# A nanobody against an archaeal thioredoxin family protein

The surface this nanobody covers is formed by two helices and their adjoining loops on a thioredoxin family protein from a Thermoprotei archaeon. All structures and binding effects here are model predictions, and experiments might disagree.

Target sequence: MVKIIEIIGSEPPCPKCRATYKIVEEVVKDLGINVRVEKRSATSREVISKYGIVITPAIAIDGVLKIIGRVPTKKEVLDLLSSN

Starting nanobody: QVQLQESGGGLVQAGGSLRLSCAASGQTSSIANMGWFRQAPGKEREFVALIFLRSGSTYYADSVQGRFTISRDNAETTVYLQMNSLKPEDTAVYYCAAGPPRGYRADEGYAYWGQGTQVTVSS

The predicted pose of the binder on its target:
Amino acid sequence: MVKIIEIIGSEPPCPKCRATYKIVEEVVKDLGINVRVEKRSATSREVISKYGIVITPAIAIDGVLKIIGRVPTKKEVLDLLSSN
Amino acid sequence: QVQLQESGGGLVQAGGSLRLSCAASGQTSSIANMGWFRQAPGKEREFVALIFLRSGSTYYADSVQGRFTISRDNAETTVYLQMNSLKPEDTAVYYCAAGPPRGYRADEGYAYWGQGTQVTVSS
């Protein structure tokens, strides 16, 4: 079961970052799963230390980058959150 | 319990269309999502399309995106799969499935399955 999904974006959020947040929120709601959703800044020390310099938007599942530099489809997010 | 009955399968020429129906009966209040899977001879069953009944959200396999549409009748617990631009690769037995209130997993966690309906697409 997925424990955490990190959505890595620009600050302030760009249109692609906002679209990504919305898609993830919709899929989490549909699945009804108890997953921790975290919005992270790509320029934060925590993100750079953990992932390096990341093209936004990006998605990490349980500490592993899965989508880099593009808005995912709803199906892609469904699959990422259902892989366990 | 819940019973699922598929209908609408058949033989169709490539490029043609078919509409599948799945009627759910019984204790349907426990169903959170309904969907379609398919299985061709000698292949594993694969996901086709899914609809979450409360939200109306739809999800599609990449291979059918843009050609197939899942929908439902709000007055009944019936879902439809409109299949357009059919290809020989779409030939399979199509199964209706119904899932619990939460969680989605391919071929896992679905409590109810129909008997299947054959779709054959000739070239």
């Amino acid at each position: 079961m997925v424990k955490i999904i990190e959505i890595i974006g620009s600050e302030p959020p760009c249109p692609k970052c906002r679209a990504t947040y919305k898609i993830v929120e919709e899929v989490v709601k549909d699945l009804g799963i108890n997953v921790r959703v975290e919005k992270r800044s790509a320029t934060s020390r925590e993100v750079i230390s953990k992932y390096g310099i990341v093209i936004t938007p990006a998605i990490a599942i349980d500490g592993v980058l899965k989508i880099i530099g593009r808005v995912p489809t709803k199906k892609e997010v469904l699959d990422l959150l259902s892989s366990n | 319990q819940v019973q699922l009955q598929e209908s609408g399968g058949g033989l169709v020429q490539a490029g043609g269309s078919l509409r599948l129906s799945c009627a759910a009966s019984g204790q349907t209040s426990s169903i959170a999502n309904m969907g379609w899977f398919r299985q061709a001879p000698g292949k594993e069953r694969e996901f086709v399309a899914l609809i979450f009944l409360r939200s109306g959200s739809t999800y599609y396999a990449d291979s059918v995106q843009g050609r197939f549409t899942i929908s439902r009748d709000n007055a009944e617990t019936t879902v439809y799969l409109q299949m357009n631009s059919l290809k020989p690769e779409d030939t399979a037995v199509y199964y209706c499935a119904a899932g619990p209130p939460r969680g989605y997993r391919a071929d896992e966690g679905y409590a109810y399955w129909g008997q299947g309906t054959q779709v054959t697409v000739s070239s």

Numbering is sequential along each chain and follows no antibody scheme. Mutations are always in the nanobody, and each variant is compared with the parent sequence, the best design up to that point. The starting nanobody has no reliable modelled pose.

## The CDR3 and CDR2 loops

What does Arg102Met/Gly103Asp do in CDR3?

Result: Predicted binding is weaker. The mutations remove a positive charge and add a negative one, but neither design docks reliably, so contacts cannot explain the decline.

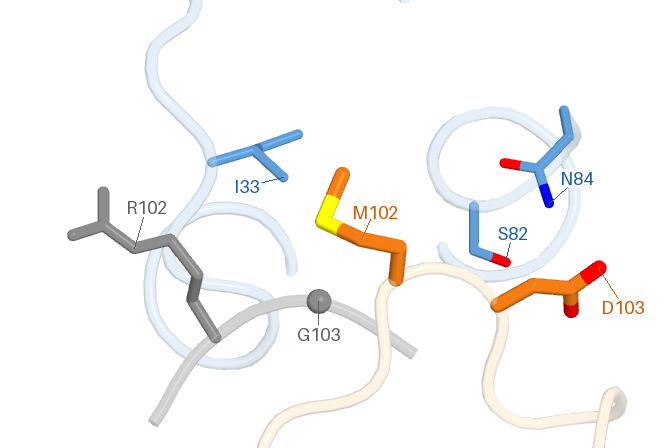
Arg102Met/Gly103Asp near target Ile33, Ser82 and Asn84, with old side chains gray, new ones orange and target residues blue. Throughout, dashed lines are the polar contacts of just the one model drawn; the discussion ignores those that don't recur across predictions.

What about Ser55Thr/Arg105Thr, which alters CDR2 and CDR3?

Result: The pair is predicted to boost binding greatly and becomes the parent sequence. A defined pose emerges, with Thr55 hydrogen-bonding to target Asp30, while Thr105 rests against target Lys75 and hydrogen-bonds to Asp79. Threonine offers both a hydroxyl and a methyl group, which may suit these charged helix faces, though the two contributions cannot be separated.

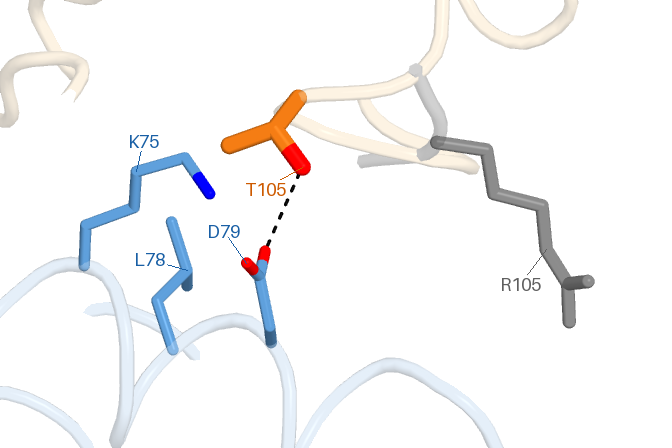
Arg105Thr beside target Lys75, Leu78 and Asp79.

How does Arg102Gly/Asp107Pro fare in CDR3?

Result: It is predicted to be beneficial, and both mutations are carried forward. Neither position touches the target consistently, before or after. A change in the loop's preferred shape is possible, but the contacts offer no explanation.

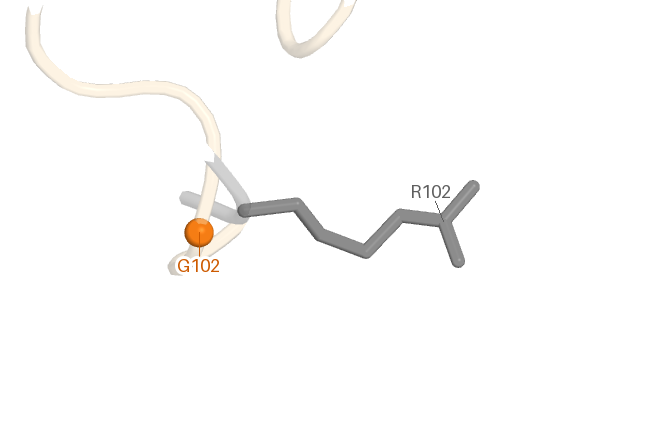
Arg102Gly, with no target residue close enough to draw.

## CDR2 and the target's Asp30

What follows from Phe52His/Arg54Glu?

Result: Predicted binding is much weaker, and the pose becomes uncertain. In the parent sequence, Phe52 lies against target Asp30 and Leu78, and Arg54 hydrogen-bonds to the backbone of target Lys29 and Asp30. Histidine is more polar than phenylalanine, and glutamate cannot donate those bonds, so either could be responsible.

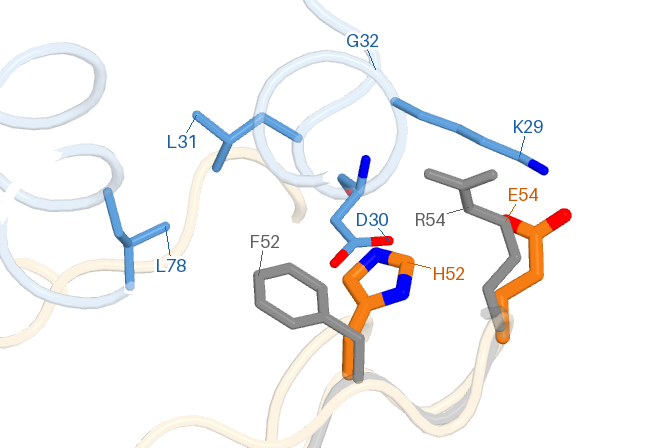
Phe52His/Arg54Glu near target Lys29, Asp30 and Leu78.

How does Phe52Met/Ser57His compare?

Result: It is predicted to diminish binding sharply. His57 preserves serine's hydrogen bond to target Asp30 and adds packing against it and Glu26. However, Met52 touches Asp30 without reaching target Leu78, and Arg54 loses its bond to the Asp30 backbone. The added contacts apparently cannot offset these losses.

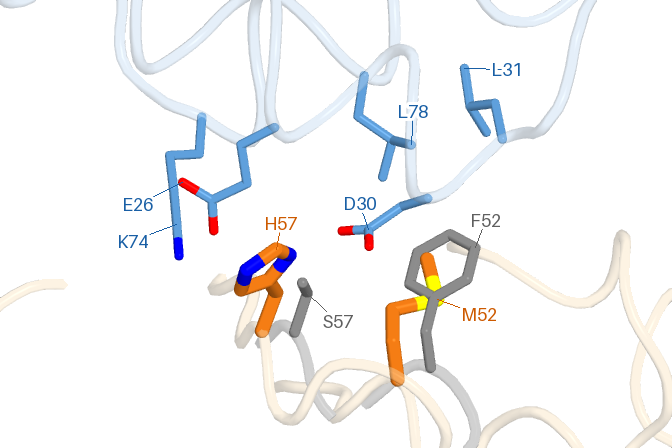
Phe52Met/Ser57His near target Glu26, Asp30 and Leu78.

What is the effect of Leu50Gly/Phe52Tyr?

Result: The variant is predicted to be strongly deleterious, with no dependable pose. Leu50 only grazes target Leu78, but may support neighboring side chains as glycine cannot. Tyrosine also adds a hydroxyl to the ring that meets target Asp30 and Leu78, perhaps crowding it.

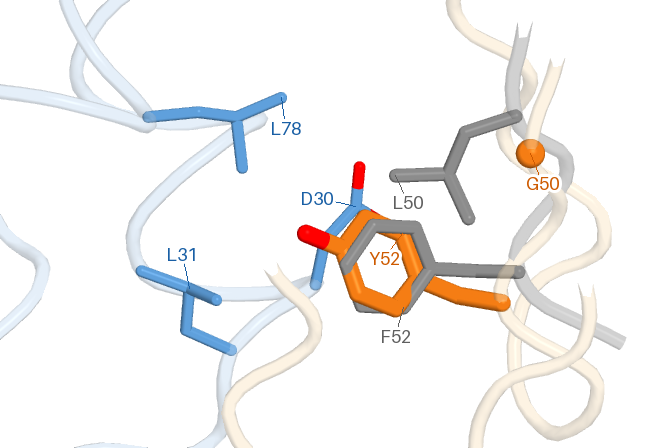
Leu50Gly/Phe52Tyr near target Asp30, Leu31 and Leu78.

What happens with two leucines, Ser57Leu/Tyr59Leu?

Result: Predicted binding is far weaker, and docking is unreliable. Ser57 and Tyr59 both hydrogen-bond to target Asp30 in the parent sequence, and Tyr59 also lies against target Val27, Asp30, Lys74 and Leu78. Leucine supplies neither a hydroxyl nor a broad aromatic face, which may explain the loss.

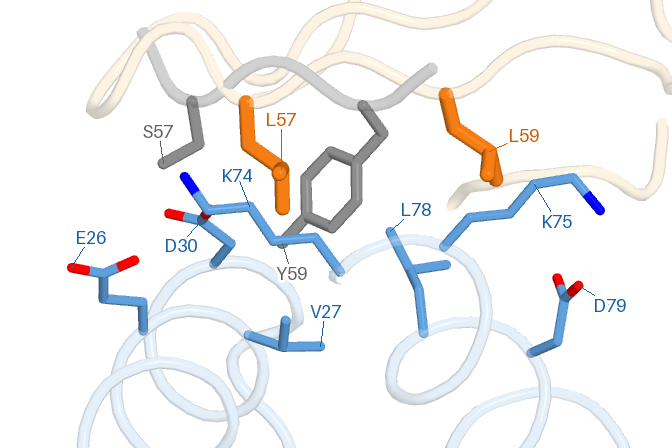
Ser57Leu/Tyr59Leu near target Val27, Asp30, Lys74 and Leu78.

And with two serines, Arg54Ser/Thr55Ser?

Result: This is predicted to diminish binding. Ser54 makes no lasting contact, giving up arginine's bonds to the backbone of target Lys29 and Asp30. Ser55 retains the hydrogen bond to Asp30 but not threonine's packing, and Phe52 loses target Leu78. The smaller side chains seem to loosen CDR2's fit.

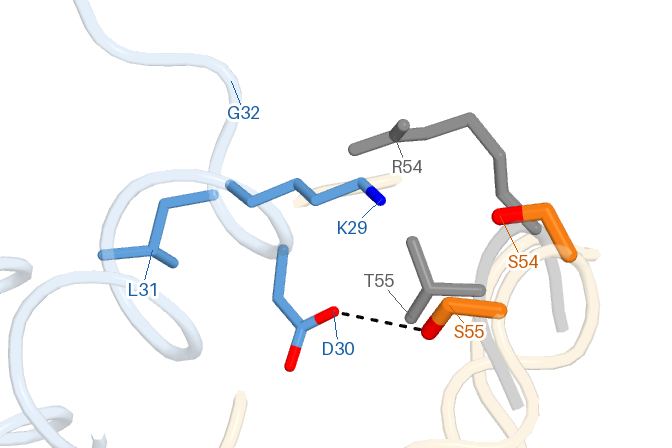
Arg54Ser/Thr55Ser beside target Lys29, Asp30 and Gly32.

What comes of restoring two starting residues with Thr55Ser/Gly102Arg?

Result: Much weaker binding is predicted. Ser55 again bonds to target Asp30 without packing against it, and Arg102, like the glycine, finds no stable partner. Phe52 loses target Leu78, and Arg54 loses both bonds to the target backbone, suggesting that the disturbance spreads along CDR2.

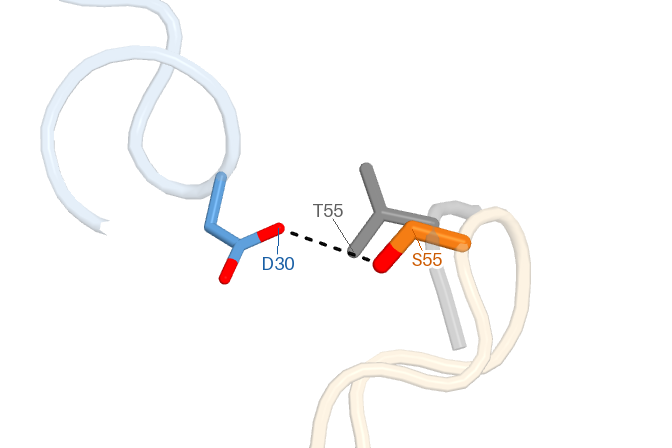
Thr55Ser beside target Asp30.

## Both loops along the target's helices

What does Tyr59Lys/Thr105Phe change?

Result: It is predicted to be highly deleterious, leaving no trustworthy pose. Lysine replaces the ring lying against target Val27, Lys74 and Leu78, and may be repelled by Lys74. Phenylalanine is bulkier than Thr105 and cannot reproduce its hydrogen bond to target Asp79.

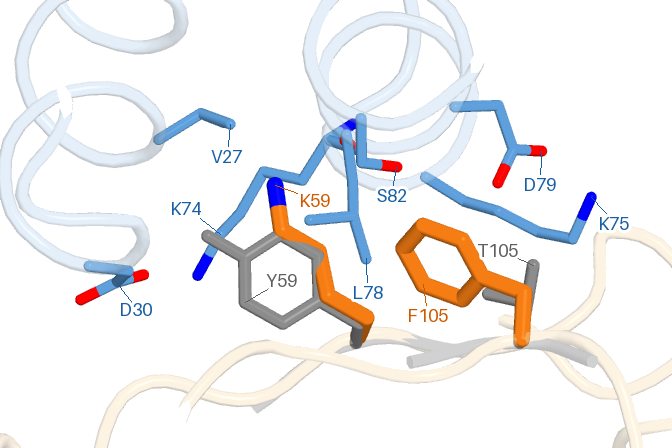
Tyr59Lys/Thr105Phe near target Lys74, Lys75, Leu78 and Asp79.

How does CDR2 respond to Arg54Leu/Ser57Lys?

Result: Predicted binding is considerably weaker, and the model cannot place the nanobody with confidence. Leucine cannot make Arg54's bonds to the backbone of target Lys29 and Asp30. Lysine could pair with Asp30 in principle, but may be too long for the spot where Ser57 bonds to it.

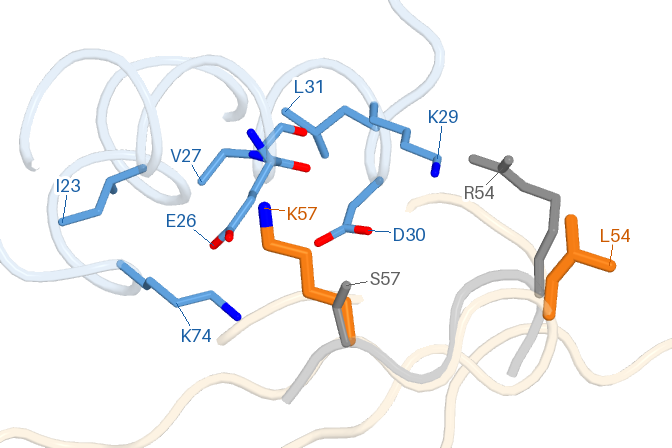
Arg54Leu/Ser57Lys near target Glu26, Lys29 and Asp30.

What does Tyr104Asp/Thr105Asn do in CDR3?

Result: The pair is predicted to diminish binding substantially. Tyr104 covers target Leu31, Leu78 and Ser82, whereas Asp104 reaches only Ser82. Asn105 keeps the hydrogen bond to target Asp79 but loses the packing against Lys75. Elsewhere, Phe52 leaves target Leu78, and the Thr58 backbone loses its bond to target Lys74. A small charged group is probably a poor cover for the two leucines.

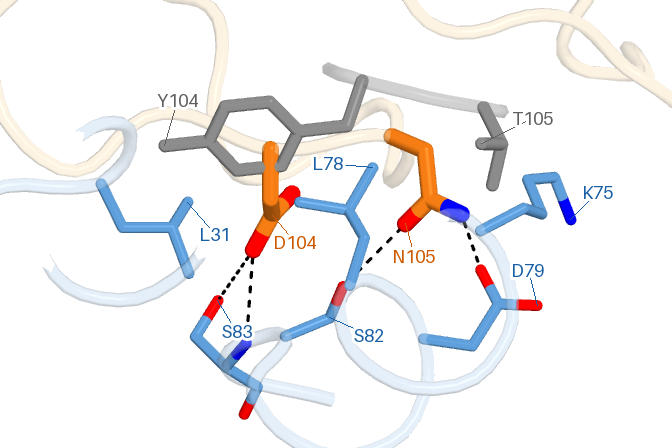
Tyr104Asp/Thr105Asn near target Leu31, Leu78, Asp79 and Ser82.

What about the conservative pair Phe52Tyr/Thr55Ser?

Result: Predicted binding is far weaker, with no settled pose. Adding a hydroxyl and removing a methyl group alters two residues that pack against target Asp30. Both mutations also occur in earlier weaker variants, hinting at a close fit, but neither is tested alone.

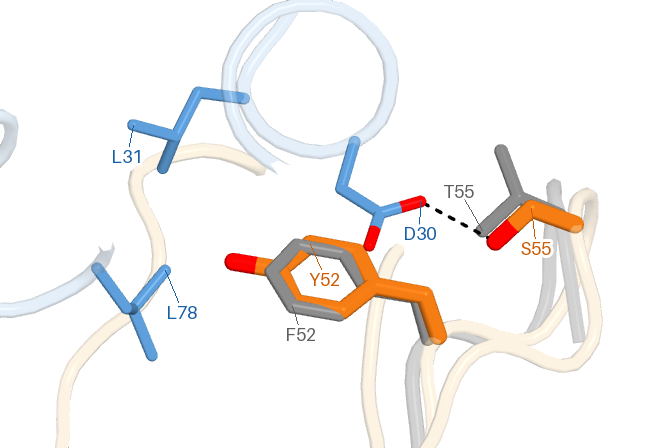
Phe52Tyr/Thr55Ser near target Asp30, Leu31 and Leu78.

How does the aromatic exchange Tyr59Trp/Tyr104Phe fare?

Result: It is predicted to boost binding and becomes the parent sequence. The pose shifts. Trp59 lies against target Lys75 and Leu78, giving up tyrosine's contacts with Val27, Asp30 and Lys74, while Phe104 keeps only Leu78. Phe47 loses target Lys75, and Arg54 loses its bonds to the target backbone.

In exchange, Thr55 meets target Lys29, Pro101 meets target Gly32, and Gly102 forms a backbone-to-backbone hydrogen bond with target Leu31. The gain may reflect this reseating of the whole interface, and neither mutation can be credited alone.

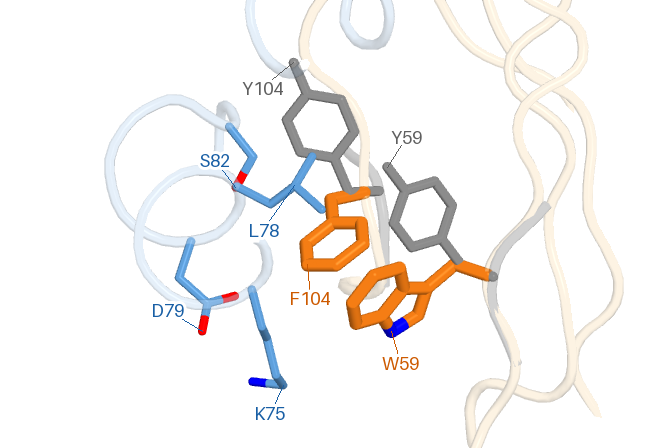
Tyr59Trp/Tyr104Phe near target Lys75, Leu78 and Ser82.

## CDR3 beside the target's C-terminus

What follows from Gly103Pro/Phe104Ile?

Result: The variant is predicted to be strongly deleterious, and its pose is unreliable. Gly103 only brushes target Leu31 and Ser83, but proline may restrict a backbone shape the loop needs. Branched isoleucine may also cover target Leu78 less well than Phe104's flat ring.

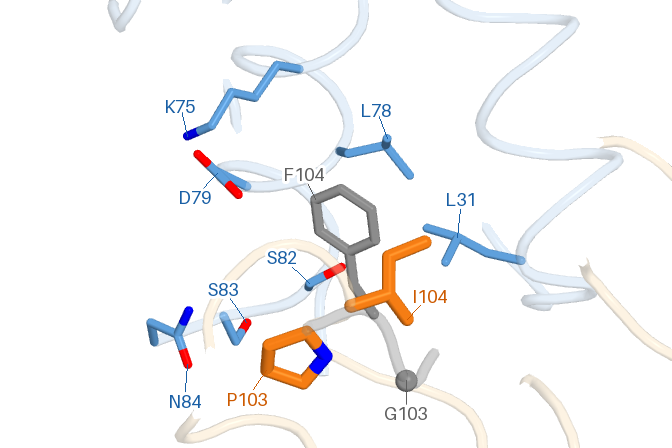
Gly103Pro/Phe104Ile near target Leu31, Leu78 and Ser83.

What happens with the larger side chains of Phe52Trp/Gly102Phe?

Result: Predicted binding is much weaker, without a convincing pose. In the parent sequence, Phe52 fits against target Asp30, Leu31 and Leu78, while the Gly102 backbone hydrogen-bonds to target Leu31 and Ser83. Extra bulk at either position could disrupt this close approach.

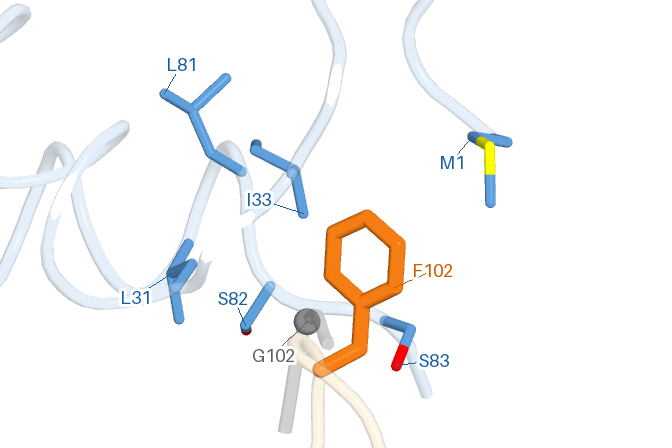
Gly102Phe near target Leu31, Ile33 and Ser83.

## The interface as a whole

The best design carries Ser55Thr/Tyr59Trp/Arg102Gly/Tyr104Phe/Arg105Thr/Asp107Pro. Its modelled interface is confident, and its predicted binding is far stronger than that of the starting nanobody.

Final nanobody: QVQLQESGGGLVQAGGSLRLSCAASGQTSSIANMGWFRQAPGKEREFVALIFLRTGSTWYADSVQGRFTISRDNAETTVYLQMNSLKPEDTAVYYCAAGPPGGFTAPEGYAYWGQGTQVTVSS

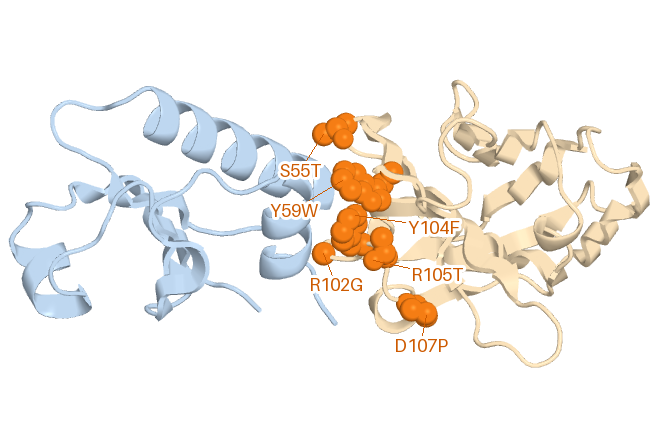
The final complex, with the target pale blue, the nanobody pale orange and side chains that differ from the start as orange spheres.

Because mutations come in pairs, preferences at single positions remain inferences. The predictions favor aromatic cover for target Leu78, supplied by nanobody Phe52, Trp59 and Phe104. Around target Asp30, they favor small hydrogen-bond donors, Thr55 and Ser57, with threonine adding packing. Nanobody Arg54 and Pro101 lie against target Gly32, and glycine at position 102 appears to let the backbone reach target Leu31 and Ser83. Thr105 is retained, although its earlier contacts are not among those of the final interface.

The predictions argue against variants that replace Phe52, even with another aromatic, or remove the rings at nanobody positions 59 and 104. They also disfavor those that replace Arg54, shrink Thr55, enlarge Ser57, or put side chains on Gly102 and Gly103.